# Shaping a nanobody against ribosomal protein bL25

The target is a bacterial L25 domain-containing protein, bL25, from the large ribosomal subunit. The site combines beta strands, which carry both acidic and hydrophobic side chains, with nearby loops.

Target sequence: MTERVLTAWVRSCQEIGTRPSRRLRRQGFIPAVVYGKSVPNGNLPIKLDASEVRKVLGPTIPELKIPVRLRVHMGDDVLEFDTVLQEVQWDPMRLDYRHLDFFVPAIAEEKAQPEELAPAA

Starting nanobody: QVQLVESGGGLVQTGGSLRLSCAASGRTPSIKAMGWFRQAPGKEREFVSSINLNSGIRFYANSVKGRFTISRDNAKNTVYLQMNSLKAEDTAVYYCAAQRKDTASRMRHDQADYWGQGTQVTVSS

Co-folded model of the target and the binder:
């Protein structure tokens, strides 16, 4: 089974809001958000190419909680998140995606017990 | 104290692949991020890639995106850098670095607490 990978770009402050989101959709983008405790500011507004979204997630509403790897361009860096598709907002009049929510779960680590350090010899 | 040992460097043709490994030993639970920097002759050490060990968020310099992949093996305290589609400009000494501070950003040179000795990667035409 092929892993789902989507490319995204951080939205500027001028690309956030109701009117800018309509413009983004007319330009072939889907506004979205990546969120979680480890995400910068807890919440990172992004946009994705609508054609790529339809190719990867399908032309109809997909099952939620599916894993999606996001490659997000932010300035001169590329961030890669292992996410789950938490929510889909669907536009029934356009028969297309309106907004996507991607959640970054915490990675389970083997927690070390609190260390009791012996005095250095 | 954490010791970092790199391996996997070598000579490879343009378009080829290499996989670097960095094994961490010592007080590894204190490490919150690991990553790779590189230094070509006559140039300053530059960021290549890093991974936050708590979140799994991975960072790549734009120059290596789509060609390099960072991953981890938590059971062995080892981080890997898979380098594909290598170019002559990738020739450098590659250094593993580790950081104790948990941040939401890529690893920074001045925040790295531990460094490996470096492994040479040479990409020939």

Numbering is sequential along each chain, not by an antibody scheme. All structures and outcomes here come from computation, not experiment.

At the start, the nanobody's R58, Y60 and N62 form backbone hydrogen bonds with the target's E80, V78 and D76, respectively. R58 also makes salt bridges with target E80 and D82. Each round applies replacements to the best design so far, always on the nanobody.

## Round 1

Problem: What does N54→L + M107→R do, in CDR2 and CDR3?

Solution: Predicted affinity is lower, so the starting design stays. N54 only grazes target I107 and E109, and M107 has no lasting partner. The variant cannot be placed reliably, leaving the loss unexplained.

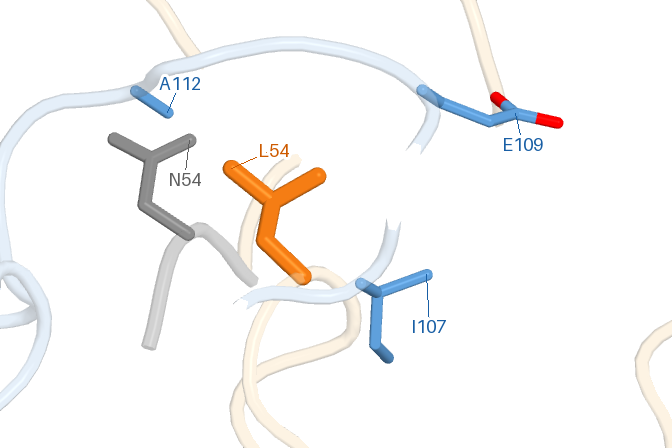
N54→L near target I107, E109 and A112, with the old side chain gray, the new one orange and target residues blue. In every panel, a dashed line is a polar contact in that particular model; the text follows the consensus of the predictions, so the two can differ.

## Round 2

Problem: How does CDR2 respond to L53→R + G56→L + I57→L + F59→L?

Solution: The variant is predicted to bind more weakly and is dropped. Originally, I57 rests against target S38 and F81, and F59 against target L79, while L53 and G56 are peripheral. Reshaping that packing may be costly, but the new pose is too uncertain to tell.

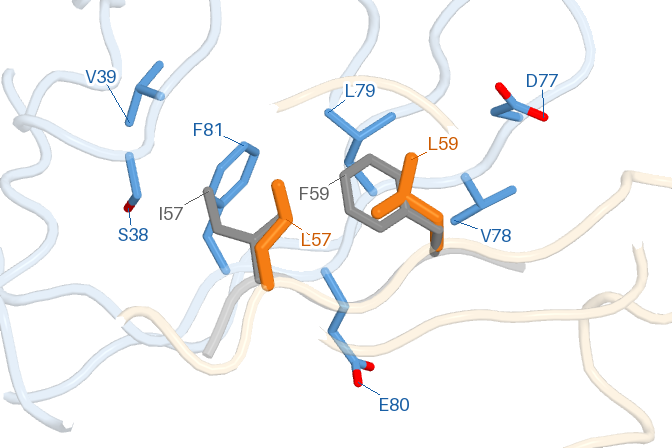
I57→L + F59→L beside target S38, V39 and D77 through F81.

## Round 3

Problem: What follows from N52→H + N54→L + R100→L + S105→T?

Solution: Predicted binding is improved, and all four replacements carry forward. In a shifted pose, H52 meets target S38, while L54 lies against target E109 and forms a backbone hydrogen bond with target I107. Nanobody I57 gains target V104, though Y60 loses its packing on target E80. The CDR3 replacements at 100 and 105 make no stable contact, which suggests a CDR2 effect without isolating it.

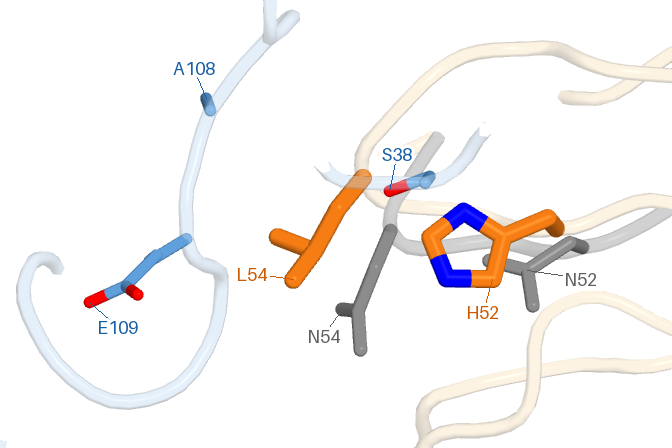
N52→H + N54→L with target S38, A108 and E109.

## Round 4

Problem: How does S30→I + I57→T + K101→G + R108→K compare?

Solution: It is far inferior by the score and is discarded. Only I57 has steady partners beforehand: target S38, V39, F81 and V104. Smaller, polar threonine probably suits this largely hydrophobic patch poorly, although no dependable pose shows it.

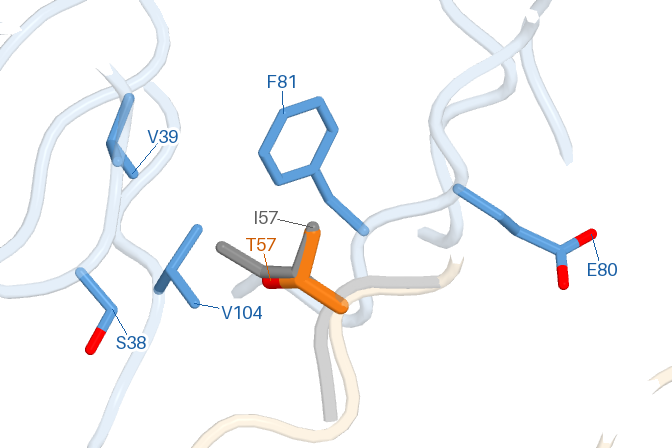
I57→T, overlaid on the earlier pose, with target S38, V39, F81 and V104.

## Round 5

Problem: What happens with S30→G in CDR1 + F59→W in CDR2?

Solution: Predicted affinity is higher, and both are kept. The pose moves, and where phenylalanine covers only target L79, tryptophan also reaches P40 and D77. Its larger ring is the likely contributor, since position 30 has no steady partner either way.

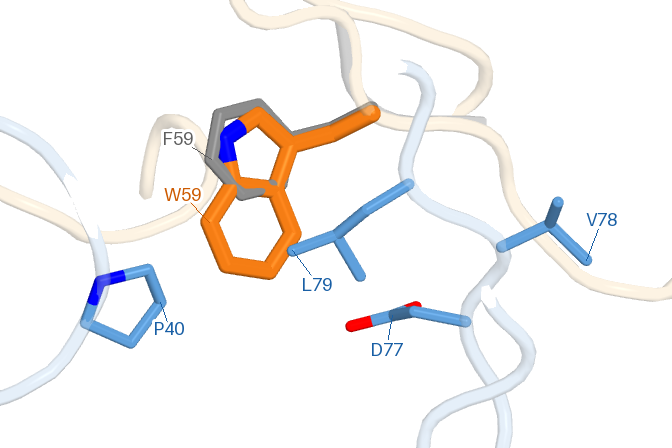
F59→W beside target P40, D77, V78 and L79.

## Round 6

Problem: What is the effect of W59→F + R108→K?

Solution: Predicted binding is reduced, so neither is adopted. Phenylalanine retains target L79 but gives up P40 and D77. Position 108, in CDR3, stays out of the interface, again pointing to ring size.

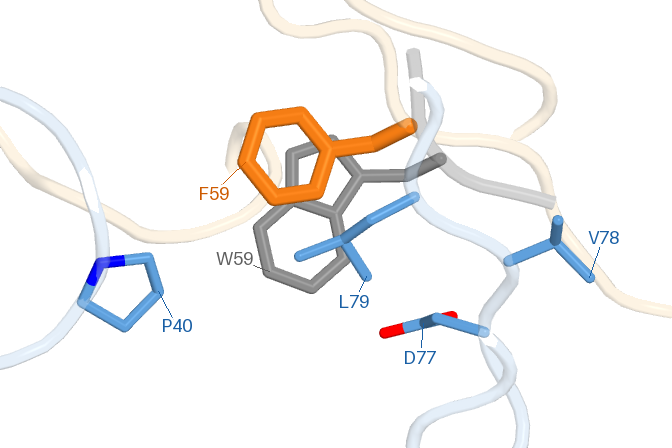
W59→F beside target P40, D77, V78 and L79.

## Round 7

Problem: How do the CDR3 charge changes M107→R + H109→E fare?

Solution: This design is predicted to bind more tightly and becomes the best design so far. Unlike methionine, R107 packs against target D77 and pairs with its negative charge. Nanobody R106 trades its own D77 salt bridge for a hydrogen bond to the backbone of target S38. L54 gains packing on target I107, W59 loses target P40, and nanobody position 109 remains unengaged.

Giving each arginine a partner plausibly helps. Yet L54 and R107 together lower predicted affinity in round 1, so their value seems to depend on the surrounding sequence.

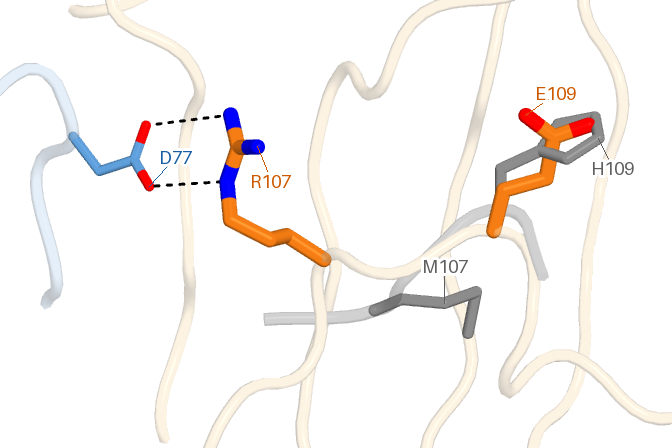
M107→R + H109→E with target D77.

## Round 8

Problem: What comes of T28→H + I57→Y + A104→M + R107→H?

Solution: Predicted affinity is much lower, and the set is rejected. With no trustworthy pose, reasons are tentative. Tyrosine may crowd the patch around target F81, and mostly neutral histidine is a poor salt-bridge partner for target D77. Beforehand, A104 merely brushes target P40 and N41, and T28 has no regular contact.

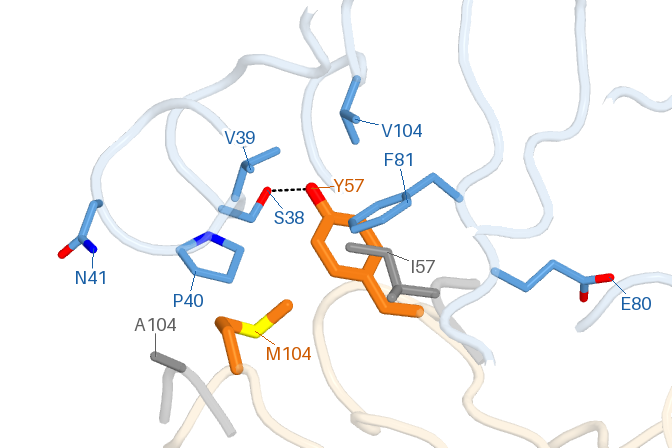
I57→Y + A104→M among target S38 through N41, F81 and V104.

## Round 9

Problem: Where does P29→S + I57→T + W59→F + R107→M lead?

Solution: Predicted binding is sharply reduced, and nothing is kept. P29 lies outside the interface, but I57 covers the hydrophobic patch and R107 pairs with target D77. W59 by now lies against target M74, D77 and L79 and hydrogen-bonds to D77. Disturbing these together could explain the drop, though the variant's placement is unresolved.

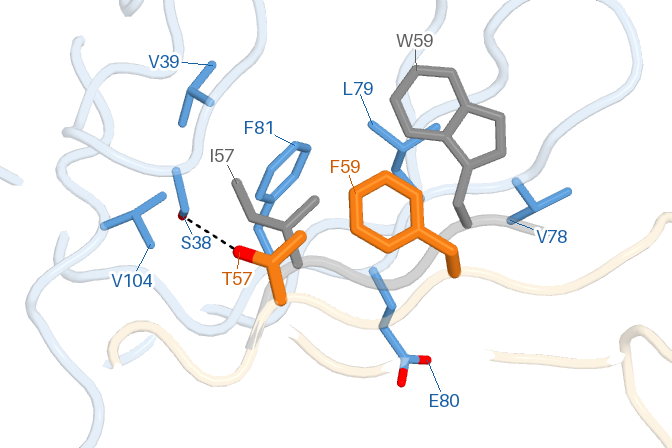
I57→T + W59→F near target S38, V39, L79, F81 and V104.

## Round 10

Problem: What does the pair I57→T + K101→G do?

Solution: It is inferior by the score and is set aside. T57 keeps target F81 and hydrogen-bonds to S38, but loses V39 and V104. Nanobody H52, S55 and A104 gain contacts with target S38 as R106 loses its bond there. Position 101 has no steady partner, so the new contacts apparently cannot replace hydrophobic packing.

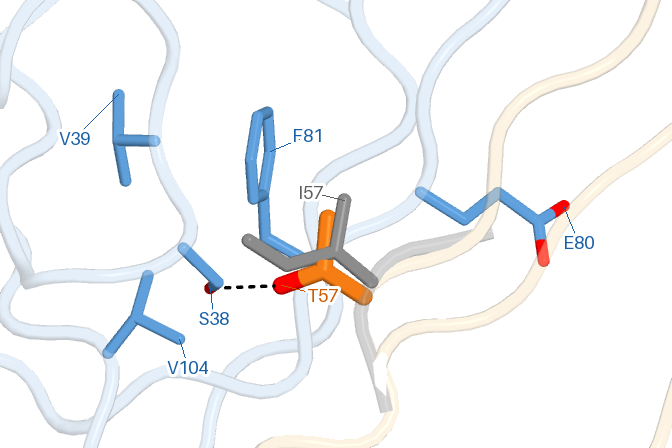
I57→T facing target S38, V39, F81 and V104.

## Round 11

Problem: And what about I57→T + W59→F?

Solution: The variant is predicted to bind far more weakly and is not retained. T57 behaves as in round 10, while F59 holds only target L79, losing M74 and D77. The steeper fall suggests that the two costs accumulate.

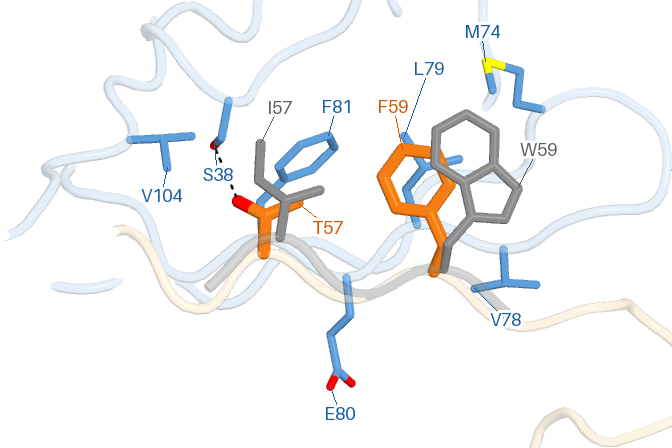
I57→T + W59→F with target S38, M74, L79, F81 and V104.

## Round 12

Problem: How does W59→F + Q111→E perform?

Solution: Predicted affinity is far lower, so the best design so far stands. Phenylalanine again reaches only target L79, and it lacks the ring NH that lets tryptophan hydrogen-bond to target D77. Position 111, in CDR3, makes no persistent contact, though its new charge could also matter.

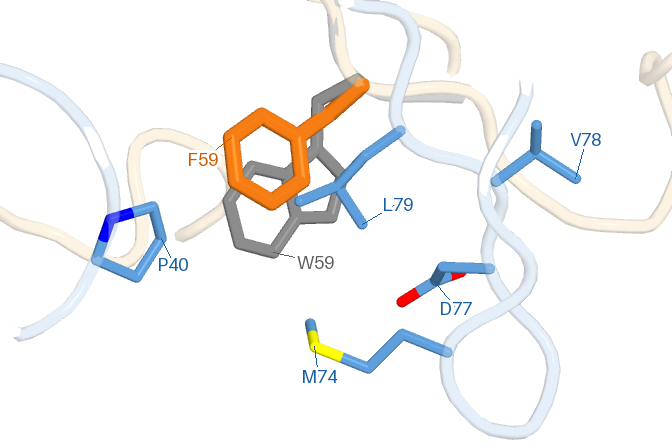
W59→F near target P40, M74, D77 and L79.

## Round 13

Problem: What results from W59→F + T103→D?

Solution: Predicted binding is again greatly reduced, and the pair is dropped. The pose shifts, F59 is left with target L79, and CDR3 position 103 stays unengaged. Losing tryptophan is the common thread, although extra negative charge may also be unwelcome near this acidic site.

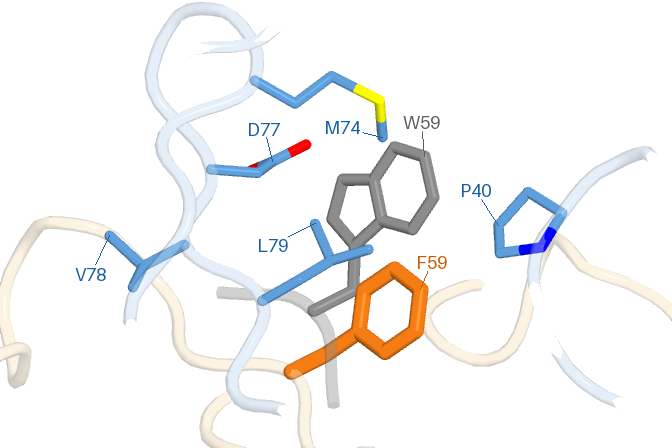
W59→F alongside target P40, M74, D77 and L79.

## Round 14

Problem: What changes with A33→V in CDR1 + D110→S in CDR3?

Solution: The design is superior by the score, and both replacements are kept. Neither position holds a target contact before or after, so the contacts do not explain the gain.

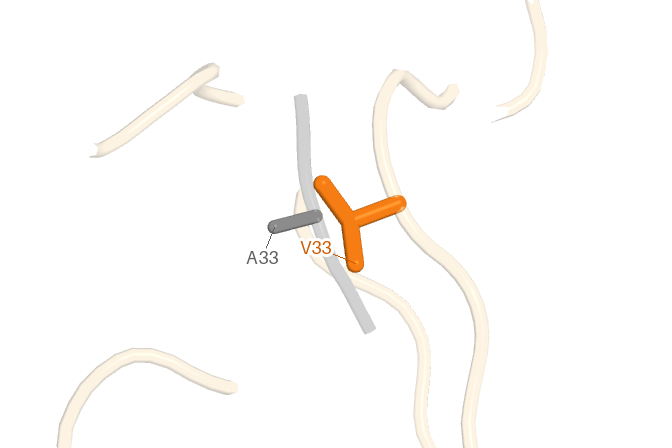
A33→V, with no target residue close enough to draw.

## Round 15

Problem: How does CDR2 take L53→V + I57→V?

Solution: Predicted affinity is much lower, and both are discarded. Position 53 remains marginal, while V57 keeps target F81 but loses S38, V39 and V104. The pose shifts, and nanobody N62 regains a backbone hydrogen bond with target D76. Valine is just one carbon smaller than isoleucine, suggesting that reach matters here as well as hydrophobicity.

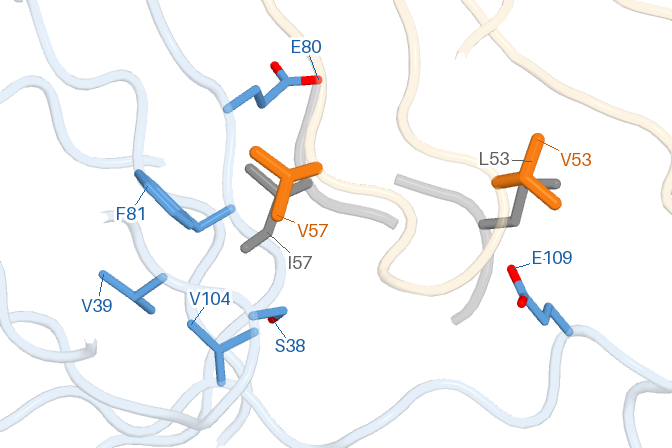
L53→V + I57→V with target S38, V39, F81, V104 and E109.

## The resulting design

The best design overall comes from round 14 and is predicted to bind far more tightly than the start, with a confidently modelled interface. It carries S30→G + A33→V + N52→H + N54→L + F59→W + R100→L + S105→T + M107→R + H109→E + D110→S.

Final sequence: QVQLVESGGGLVQTGGSLRLSCAASGRTPGIKVMGWFRQAPGKEREFVSSIHLLSGIRWYANSVKGRFTISRDNAKNTVYLQMNSLKAEDTAVYYCAAQLKDTATRRRESQADYWGQGTQVTVSS

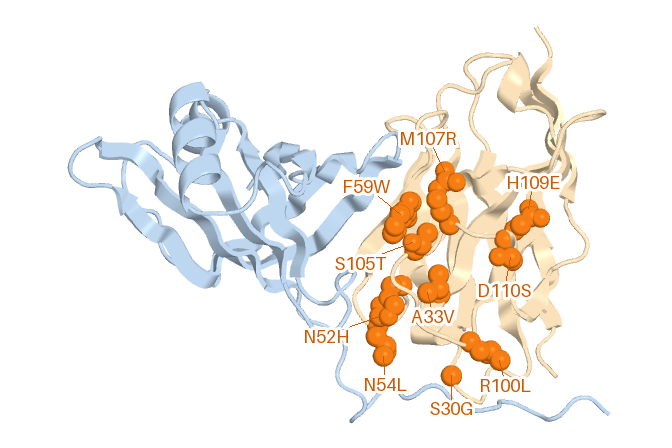
The final complex, with the target pale blue, the nanobody pale orange and changed side chains as orange spheres.

## What this target wants

The predictions favor an interface centered on CDR2. Isoleucine at 57 spans target S38, V39, F81 and V104. Tryptophan at 59 covers target M74 and L79 while hydrogen-bonding to D77. Around them, L54, R58 and Y60 pair with the target's backbone, and R58 bridges to target E80 and D82, though positions 58 and 60 are never varied.

In CDR3, the favored design has arginine at 107 for target D77 and arginine at 106 for the backbone of target S38.

The predictions argue against smaller rings at 59 and against shorter, polar, differently branched or bulkier residues at 57. Variants that give up R107 also fare poorly. All these replacements come with others, so the repeated patterns at 57 and 59 are the firmest guide.